User: How does a small protein grip a helical surface where greasy side chains lie among charged ones? The target is a hemerythrin-like domain-containing protein, and the design is a 63-residue minibinder.

Target: MENTVIYDSDLHFEHKQWKRELEFWQDELKTFKHRLSELIGRYEDQEVLAKLEHFQNEFILHGSIIEELEETIDEHESNMAEHSKVGEEALDVALVNKHVEFRKKMETQRQIYADLKKNFYEFLTEYWT

Starting binder: QRRELTPSQIEKIRELTRPKEDEAEQIAREAFRNGSMSRAEARAAIASIFADLWREVAEVLSQ

Backbone model:
């Protein structure tokens, strides 16, 4: 295996970046839920109500996805700490593979969330005055 | 057309909305963290909660 030893500091740095990103998403969702709540009762059009329901549903479900992602990072950090306690100088392949798998999950969720935000801003442009 | 709401109507709608949002958030946690409910079941339950909310809001607005 030509790949070099992977150190805790490499993974820890990326975990910190992801945690900041997820915290930002939580703050954005809080704002979006508040803006959405200000439209409740203001429109009777069934098409508008269906869109309100859609965004309420997606924002609430996405909040839980973000919480799950945050907990997974905490689990990874805990596993890395346990590995270090048993005196191993390098992460084993299983820890690195889980990290790479999680990176792909973050990339996917980042795109899903970006698309959701784009659709929400288009909705607001149409109905927020 | 966008409806103008009185301060009293705004407050009543907020009071109706908060517990519905809390309930929906709990359902989402059960679906994603505990696995006690499928994501499709969670979406349906959340949609039902907001359908109830809109009925209650309509009652406030009809007063």
């Amino acid at each position: 295996m030509e790949n070099t030893v992977i150190y805790d500091s490499d993974l820890h740095f990326e975990h910190k970046q992801w945690k900041r990103e997820l915290e930002f998403w939580q703050d954005e969702l809080k704002t979006f839920k508040h803006r959405l709540s200000e439209l409740i009762g203001r429109y009777e059009d069934q098409e508008v109500l269906a869109k309100l329901e859609h965004f309420q549903n997606e924002f609430i479900l996405h909040g839980s996805i973000i919480e799950e992602l945050e907990e997974t990072i905490d689990e990874h950090e805990s596993n890395m700490a346990e590995h270090s306690k048993v005196g191993e100088e390098a992460l084993d392949v299983a820890l690195v593979n889980k990290h790479v798998e999680f990176r792909k999950k973050m990339e996917t969720q980042r795109q899903i969330y970006a698309d959701l935000k784009k659709n929400f801003y288009e909705f607001l442009t149409e109905y927020w005055t | 057309q966008r409806r103008e709401l009185t301060p009293s109507q705004i407050e009543k709608i907020r009071e109706l909305t908060r517990p519905k949002e809390d309930e929906a958030e709990q359902i989402a946690r059960e679906a994603f963290r505990n696995g006690s409910m499928s994501r499709a079941e969670a979406r349906a339950a959340i949609a039902s909660i907001f359908a109830d909310l809109w009925r209650e809001v309509a009652e406030v607005l009809s007063q």

Model: It has to cover exposed isoleucines and leucines while leaving the surrounding charges, many of them glutamates, with water or a partner. All structures and binding outcomes here are computed predictions, not laboratory measurements. Each variant is made from, and compared with, the best design so far, the incumbent.

User: The binder's E21, in helix 1, only grazes target S37. Does E21→I hurt or help?

Model: It is predicted to hurt badly, and the variant cannot be placed reliably on the target. So faint a contact does not explain so large a loss.

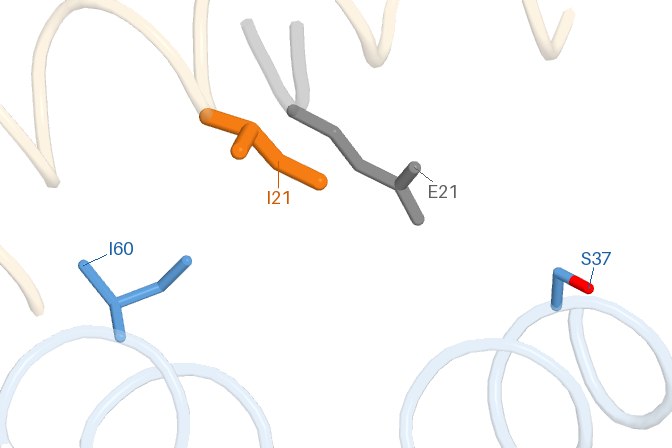
E21→I is shown with the old side chain in gray, the new one in orange, and target S37 and I60 in blue. The close-ups each come from a single predicted structure, whose polar contacts are dashed; the text goes by what most predictions agree on, which may be fewer bonds.

User: A28, also in helix 1, rests against target I60 and L61. Does A28→I improve binding?

Model: No, predicted binding is much worse, with no dependable docking arrangement. Alanine probably fits where the helices approach closely, leaving too little room for a branched side chain.

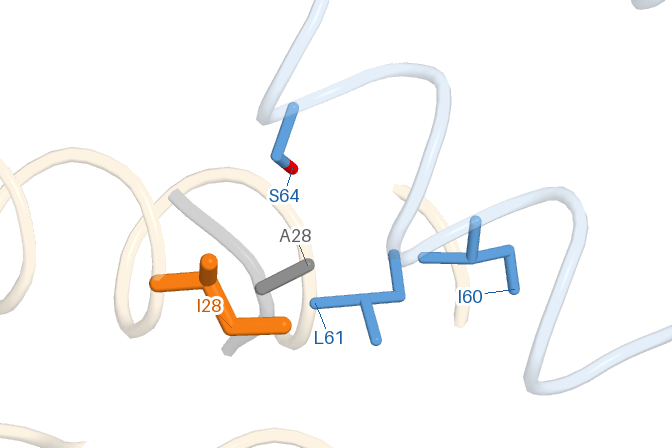
A28→I is shown beside target I60, L61 and S64.

User: T17 in helix 1 touches target I40. What's the binding outcome of T17→I?

Model: A predicted improvement, and this variant becomes the incumbent. I17 keeps the contact with target I40 and also reaches S37. Trading a hydroxyl for more hydrocarbon likely covers this patch better.

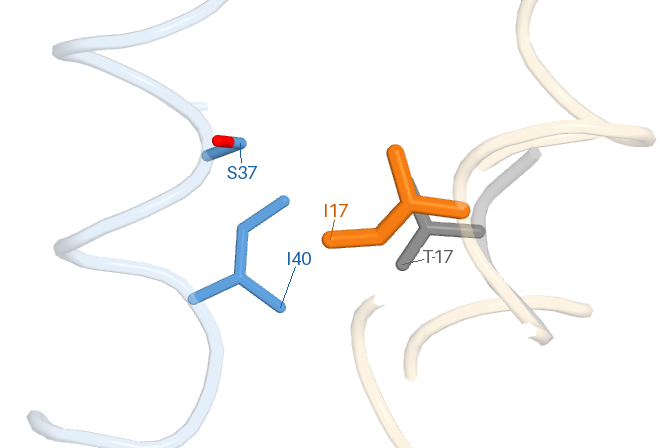
T17→I is shown with target S37 and I40.

User: I46 in helix 2 lies against target N57 and L61. Describe how the I46→R variant binds compared with the incumbent.

Model: It is expected to bind far more weakly, and its placement is uncertain. Despite the target's nearby glutamates, a long, charged side chain probably fits poorly in this partly nonpolar spot.

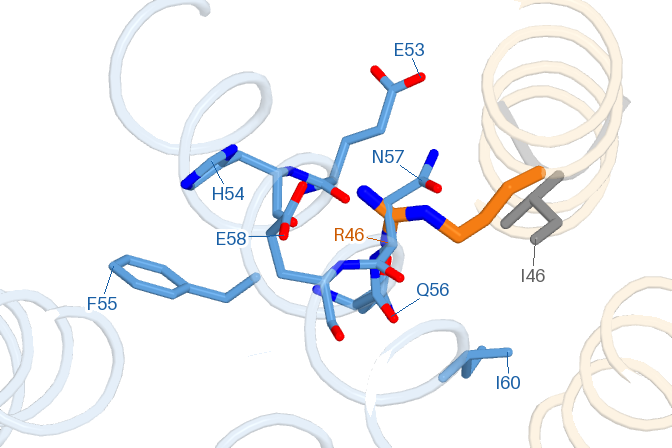
I46→R is overlaid on the incumbent's pose, near target residues including N57, E58 and I60.

User: In helix 2, R43 pairs with target E58, hydrogen-bonds to N57 and touches L61. Binder I46 meets target N57 and L61, A47 skims E53 and N57, and F50 covers Q56 and I60. Evaluate R43→G/I46→M/A47→T/F50→V.

Model: It probably underperforms the incumbent by a wide margin, as no convincing complex is predicted. Losing a salt bridge, shrinking an aromatic side chain and putting glycine in a helix could each contribute.

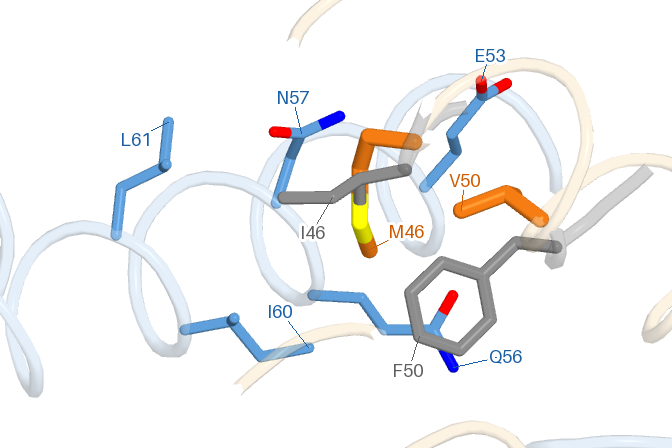
I46→M and F50→V are overlaid on the incumbent's pose, near target Q56, N57, I60 and L61.

User: W54 in helix 2 contacts target I40, L52, E53 and Q56. Say whether W54→H hurts or helps.

Model: It helps in the prediction and is carried forward. Binder H54 still meets target I40, L52 and E53, adds L49 and hydrogen-bonds to Q56. Binder F50 gains target N57, and V57 gains I40, while A28 loses its packing and R29 its backbone hydrogen bond to target S64. The smaller, polar ring may suit this mixed surface and let helix 2 settle closer.

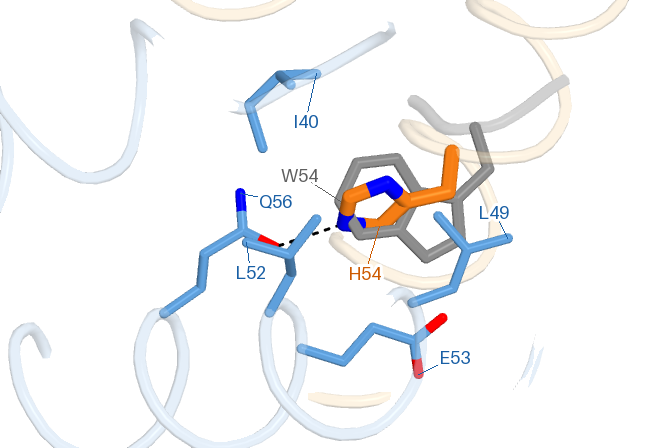
W54→H is shown among target I40, L49, L52, E53 and Q56.

User: R2, in the binder's opening loop, lies against target R42 and Y43 and hydrogen-bonds to the backbone of W128. Does R2→M improve binding?

Model: No, it is predicted to be roughly neutral, so R2 stays. M2 still touches target R42 and Y43 but lacks the hydrogen bond, and binder H54 loses target L49. Relief from repulsion between the arginines may offset those losses.

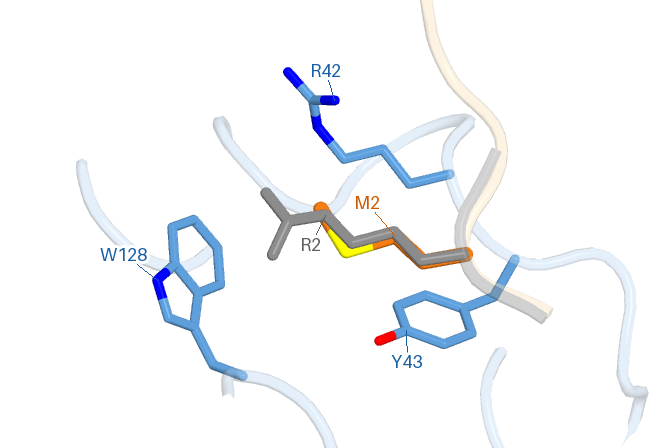
R2→M is shown with target R42, Y43 and W128.

User: Take R2 again, with three helical positions. Binder E25 pairs with target K33 and touches I60, R29 brushes target S64 and E67, and R39 pairs with target E68. What's the outcome of R2→L/E25→K/R29→L/R39→K?

Model: A large reduction in predicted binding. L2 keeps the packing without the hydrogen bond, K25 and L29 hardly reach the target, and K39 holds no lasting contact. Binder R33 also loses a salt bridge to target E67, while F32 loses target L61 and H54 loses L49. The combined loss of charge pairs is a plausible cause.

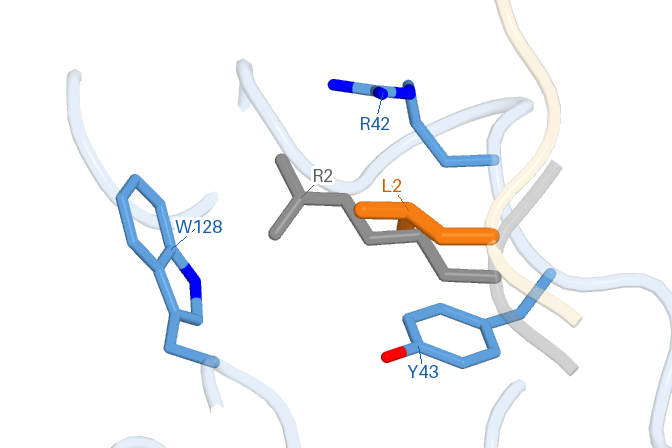
R2→L is shown with target R42, Y43 and W128.

User: Loop residue L5 touches target G41 and R42. In helix 2, R43 pairs with target E58, H54 bonds to target Q56 beside L52, and V57 meets target I40. Describe how L5→I/R43→E/H54→R/V57→I binds.

Model: Far more weakly than the incumbent, by prediction, with no trustworthy bound structure. Binder E43 could repel target E58, and R54 could crowd its site, but neither effect is isolated.

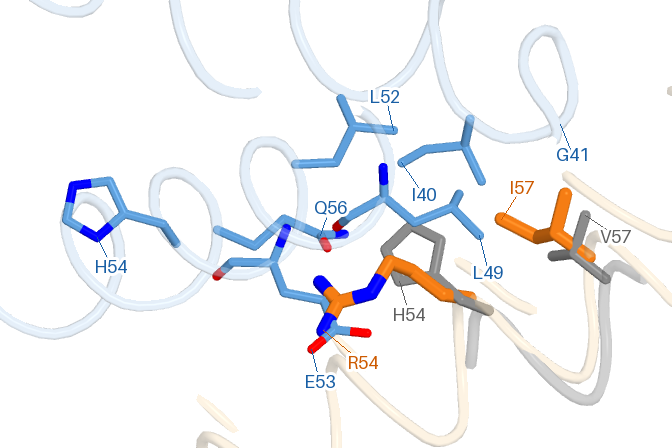
H54→R and V57→I are overlaid on the incumbent's pose, near target I40, L52, E53 and Q56.

User: Q1, at the binder's tip, brushes target R42 and Y43. Evaluate Q1→S.

Model: It probably matches the incumbent in computed binding and is not kept. S1 makes the same glancing contacts, and binder H54 loses target L49. The terminal side chain seems to contribute little.

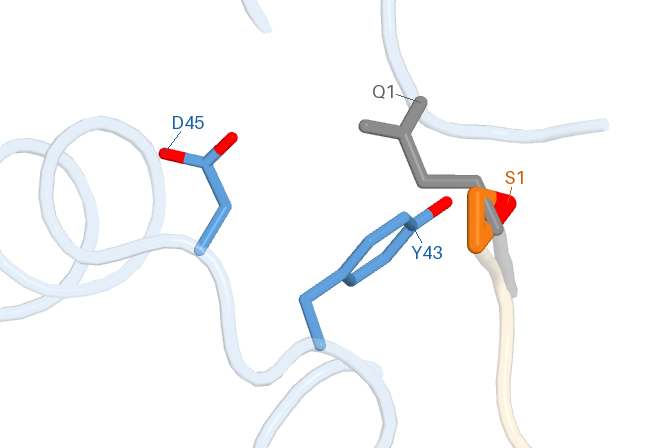
Q1→S is shown near target Y43 and D45.

User: Besides that light touch from Q1, E11 in helix 1 has no stable contact, E25 meets target K33 and I60, and I46 meets target N57 and L61. Does Q1→N/E11→S/E25→T/I46→V hurt or help?

Model: It is predicted to help, and all four mutations enter the incumbent. N1 and S11 remain peripheral, and T25 gives up the salt bridge, only skimming target I60 and S64. V46 now lies against target N57 and I60. Binder R29 regains its backbone hydrogen bond to target S64, while H54 loses target L49. Smaller side chains may let the helices seat better, though no single mutation can take the credit.

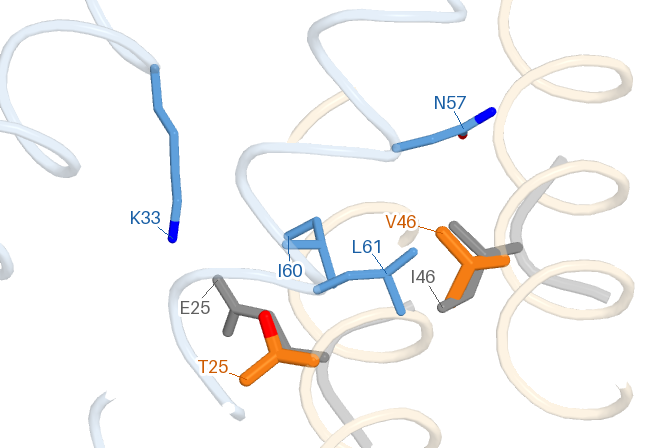
I46→V and E25→T are shown with target K33, N57, I60 and L61.

User: Binder N1 and T25 touch the target only lightly. In helix 1, F32 covers target L61, S64 and I65, and R33 pairs with target E71. Does N1→Q/T25→R/F32→L/R33→A improve binding?

Model: No, modelled binding is far worse, and no clear docking emerges. Removing the R33 salt bridge or placing R25 near target K33 might be responsible, but this variant cannot separate its mutations.

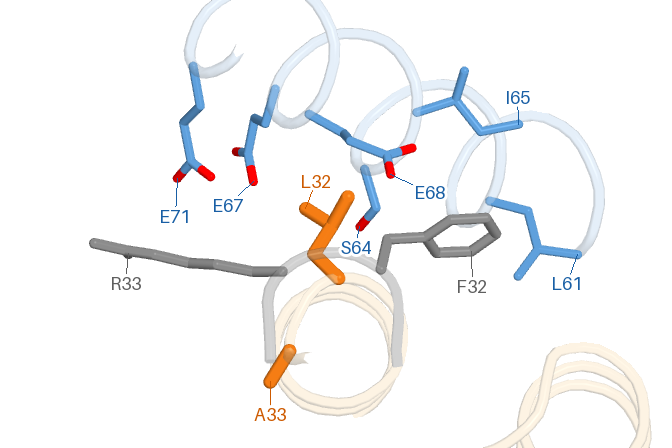
F32→L and R33→A are overlaid on the incumbent's pose, near target L61, I65, E67 and E71.

User: Binder R2 contacts target R42, Y43, W128 and T129, and F32 covers the target's L61 patch. R43 still pairs with target E58, and V57 touches target I40. What's the outcome of R2→L/F32→S/R43→D/V57→E?

Model: A steep predicted reduction, leaving the new contacts unresolved. The set puts polar groups against greasy patches and an acid beside target E58, any of which could be costly.

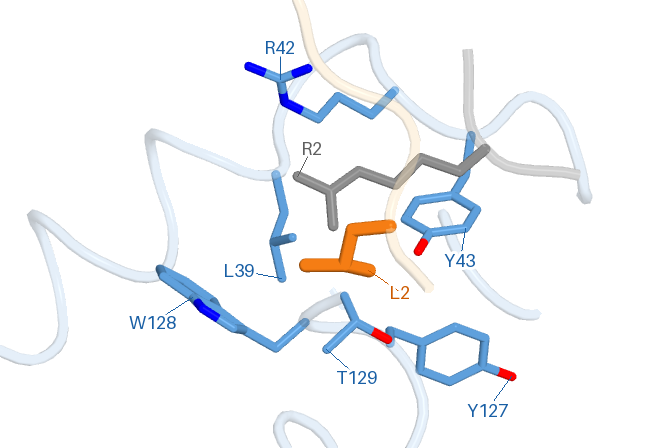
R2→L is overlaid on the incumbent's pose, near target R42, Y43, W128 and T129.

User: R29 in helix 1 forms a salt bridge with target E67 as well as its backbone hydrogen bond to S64. Describe how R29→Y binds.

Model: It is expected to bind much more weakly than the incumbent, with no well-defined position on the target. Tyrosine cannot replace the positive charge, and its stiff ring may fit poorly where arginine can bend.

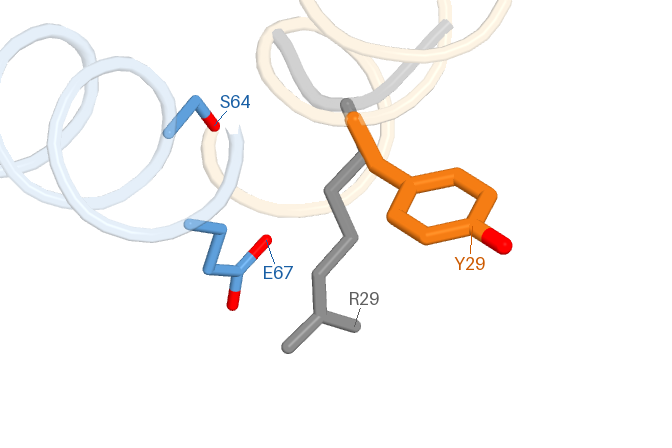
R29→Y is overlaid on the incumbent's pose, beside target S64 and E67.

User: Binder A28 now only grazes target I60, L61 and S64. Evaluate A28→E.

Model: It probably falls far short of the incumbent, and the predicted complex is unreliable. Since greasy isoleucine and charged glutamate both fare badly here, size is the likeliest shared problem.

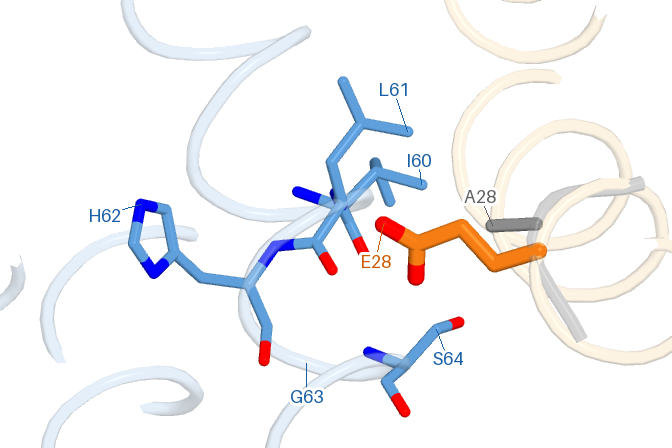
A28→E is overlaid on the incumbent's pose, near target I60, L61 and S64.

User: I10 in helix 1 just reaches target R42. Say whether I10→V hurts or helps.

Model: Neither, according to the prediction, so I10 stays. V10 makes the same faint contact, which suggests that the extra carbon matters little.

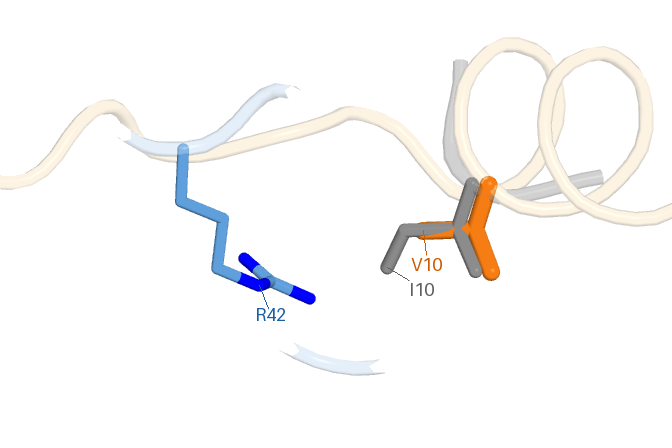
I10→V is shown beside target R42.

User: Binder F32 rests on target L61, S64 and I65. Does F32→L alone improve binding?

Model: No, it is computed to be roughly neutral, and F32 stays. L32 keeps target S64 and I65 but loses L61, and binder R29 loses its backbone hydrogen bond. Leucine seems to supply enough nonpolar surface, so the earlier loss with N1→Q/T25→R/F32→L/R33→A likely reflects the other mutations or the combination.

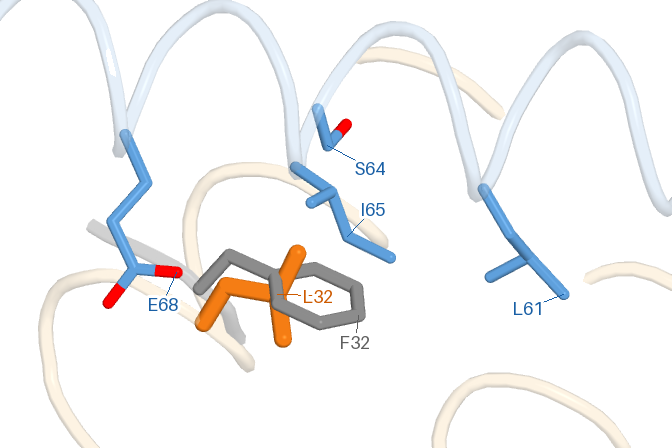
F32→L is shown with target L61, S64, I65 and E68.

User: Which design comes out best overall?

Model: The one carrying Q1→N/E11→S/T17→I/E25→T/I46→V/W54→H. It is predicted to bind far better than the starting design, with a confidently modelled interface.

Final binder: NRRELTPSQISKIRELIRPKEDEATQIAREAFRNGSMSRAEARAAVASIFADLHREVAEVLSQ

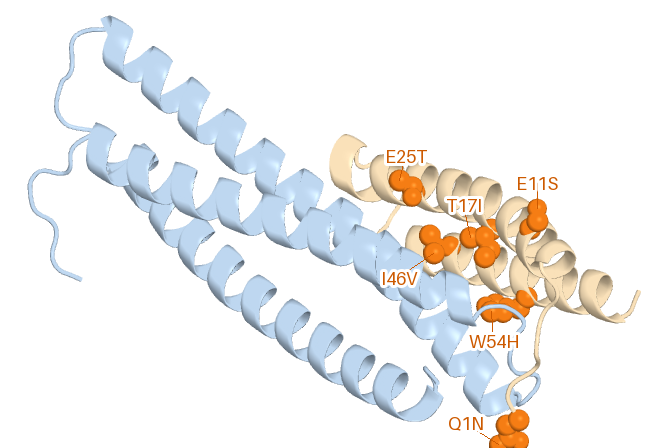
The final complex is shown with the target in pale blue, the binder in pale orange, and side chains that differ from the start as orange spheres.

User: What does this target want from a binder?

Model: The predictions favor nonpolar cover for two patches. Around target I40 and G41, the binder supplies L5, I13, I17, V57 and L61, with isoleucine preferred to threonine at 17. Along target I60, L61 and I65, it supplies A24, F32, V46 and F50, with leucine acceptable at 32. At binder position 54, histidine, able both to pack and to hydrogen-bond to target Q56, is favored over tryptophan.

They also favor keeping arginines opposite the acidic edge, where binder R29, R33, R39 and R43 pair with target E67, E71, E68 and E58, respectively. Only R29 is mutated alone, so the case for the others is less direct. In the opening loop, binder R3 pairs with target E44 and bonds to the backbone of R42, while the single mutations at binder positions 1, 2 and 10 make little predicted difference.

The predictions argue against enlarging binder A28, putting arginine at 46 or tyrosine at 29, and stripping several charge pairs at once. They also disfavor isoleucine in place of E21, so a residue that scarcely touches the target is not necessarily free to change.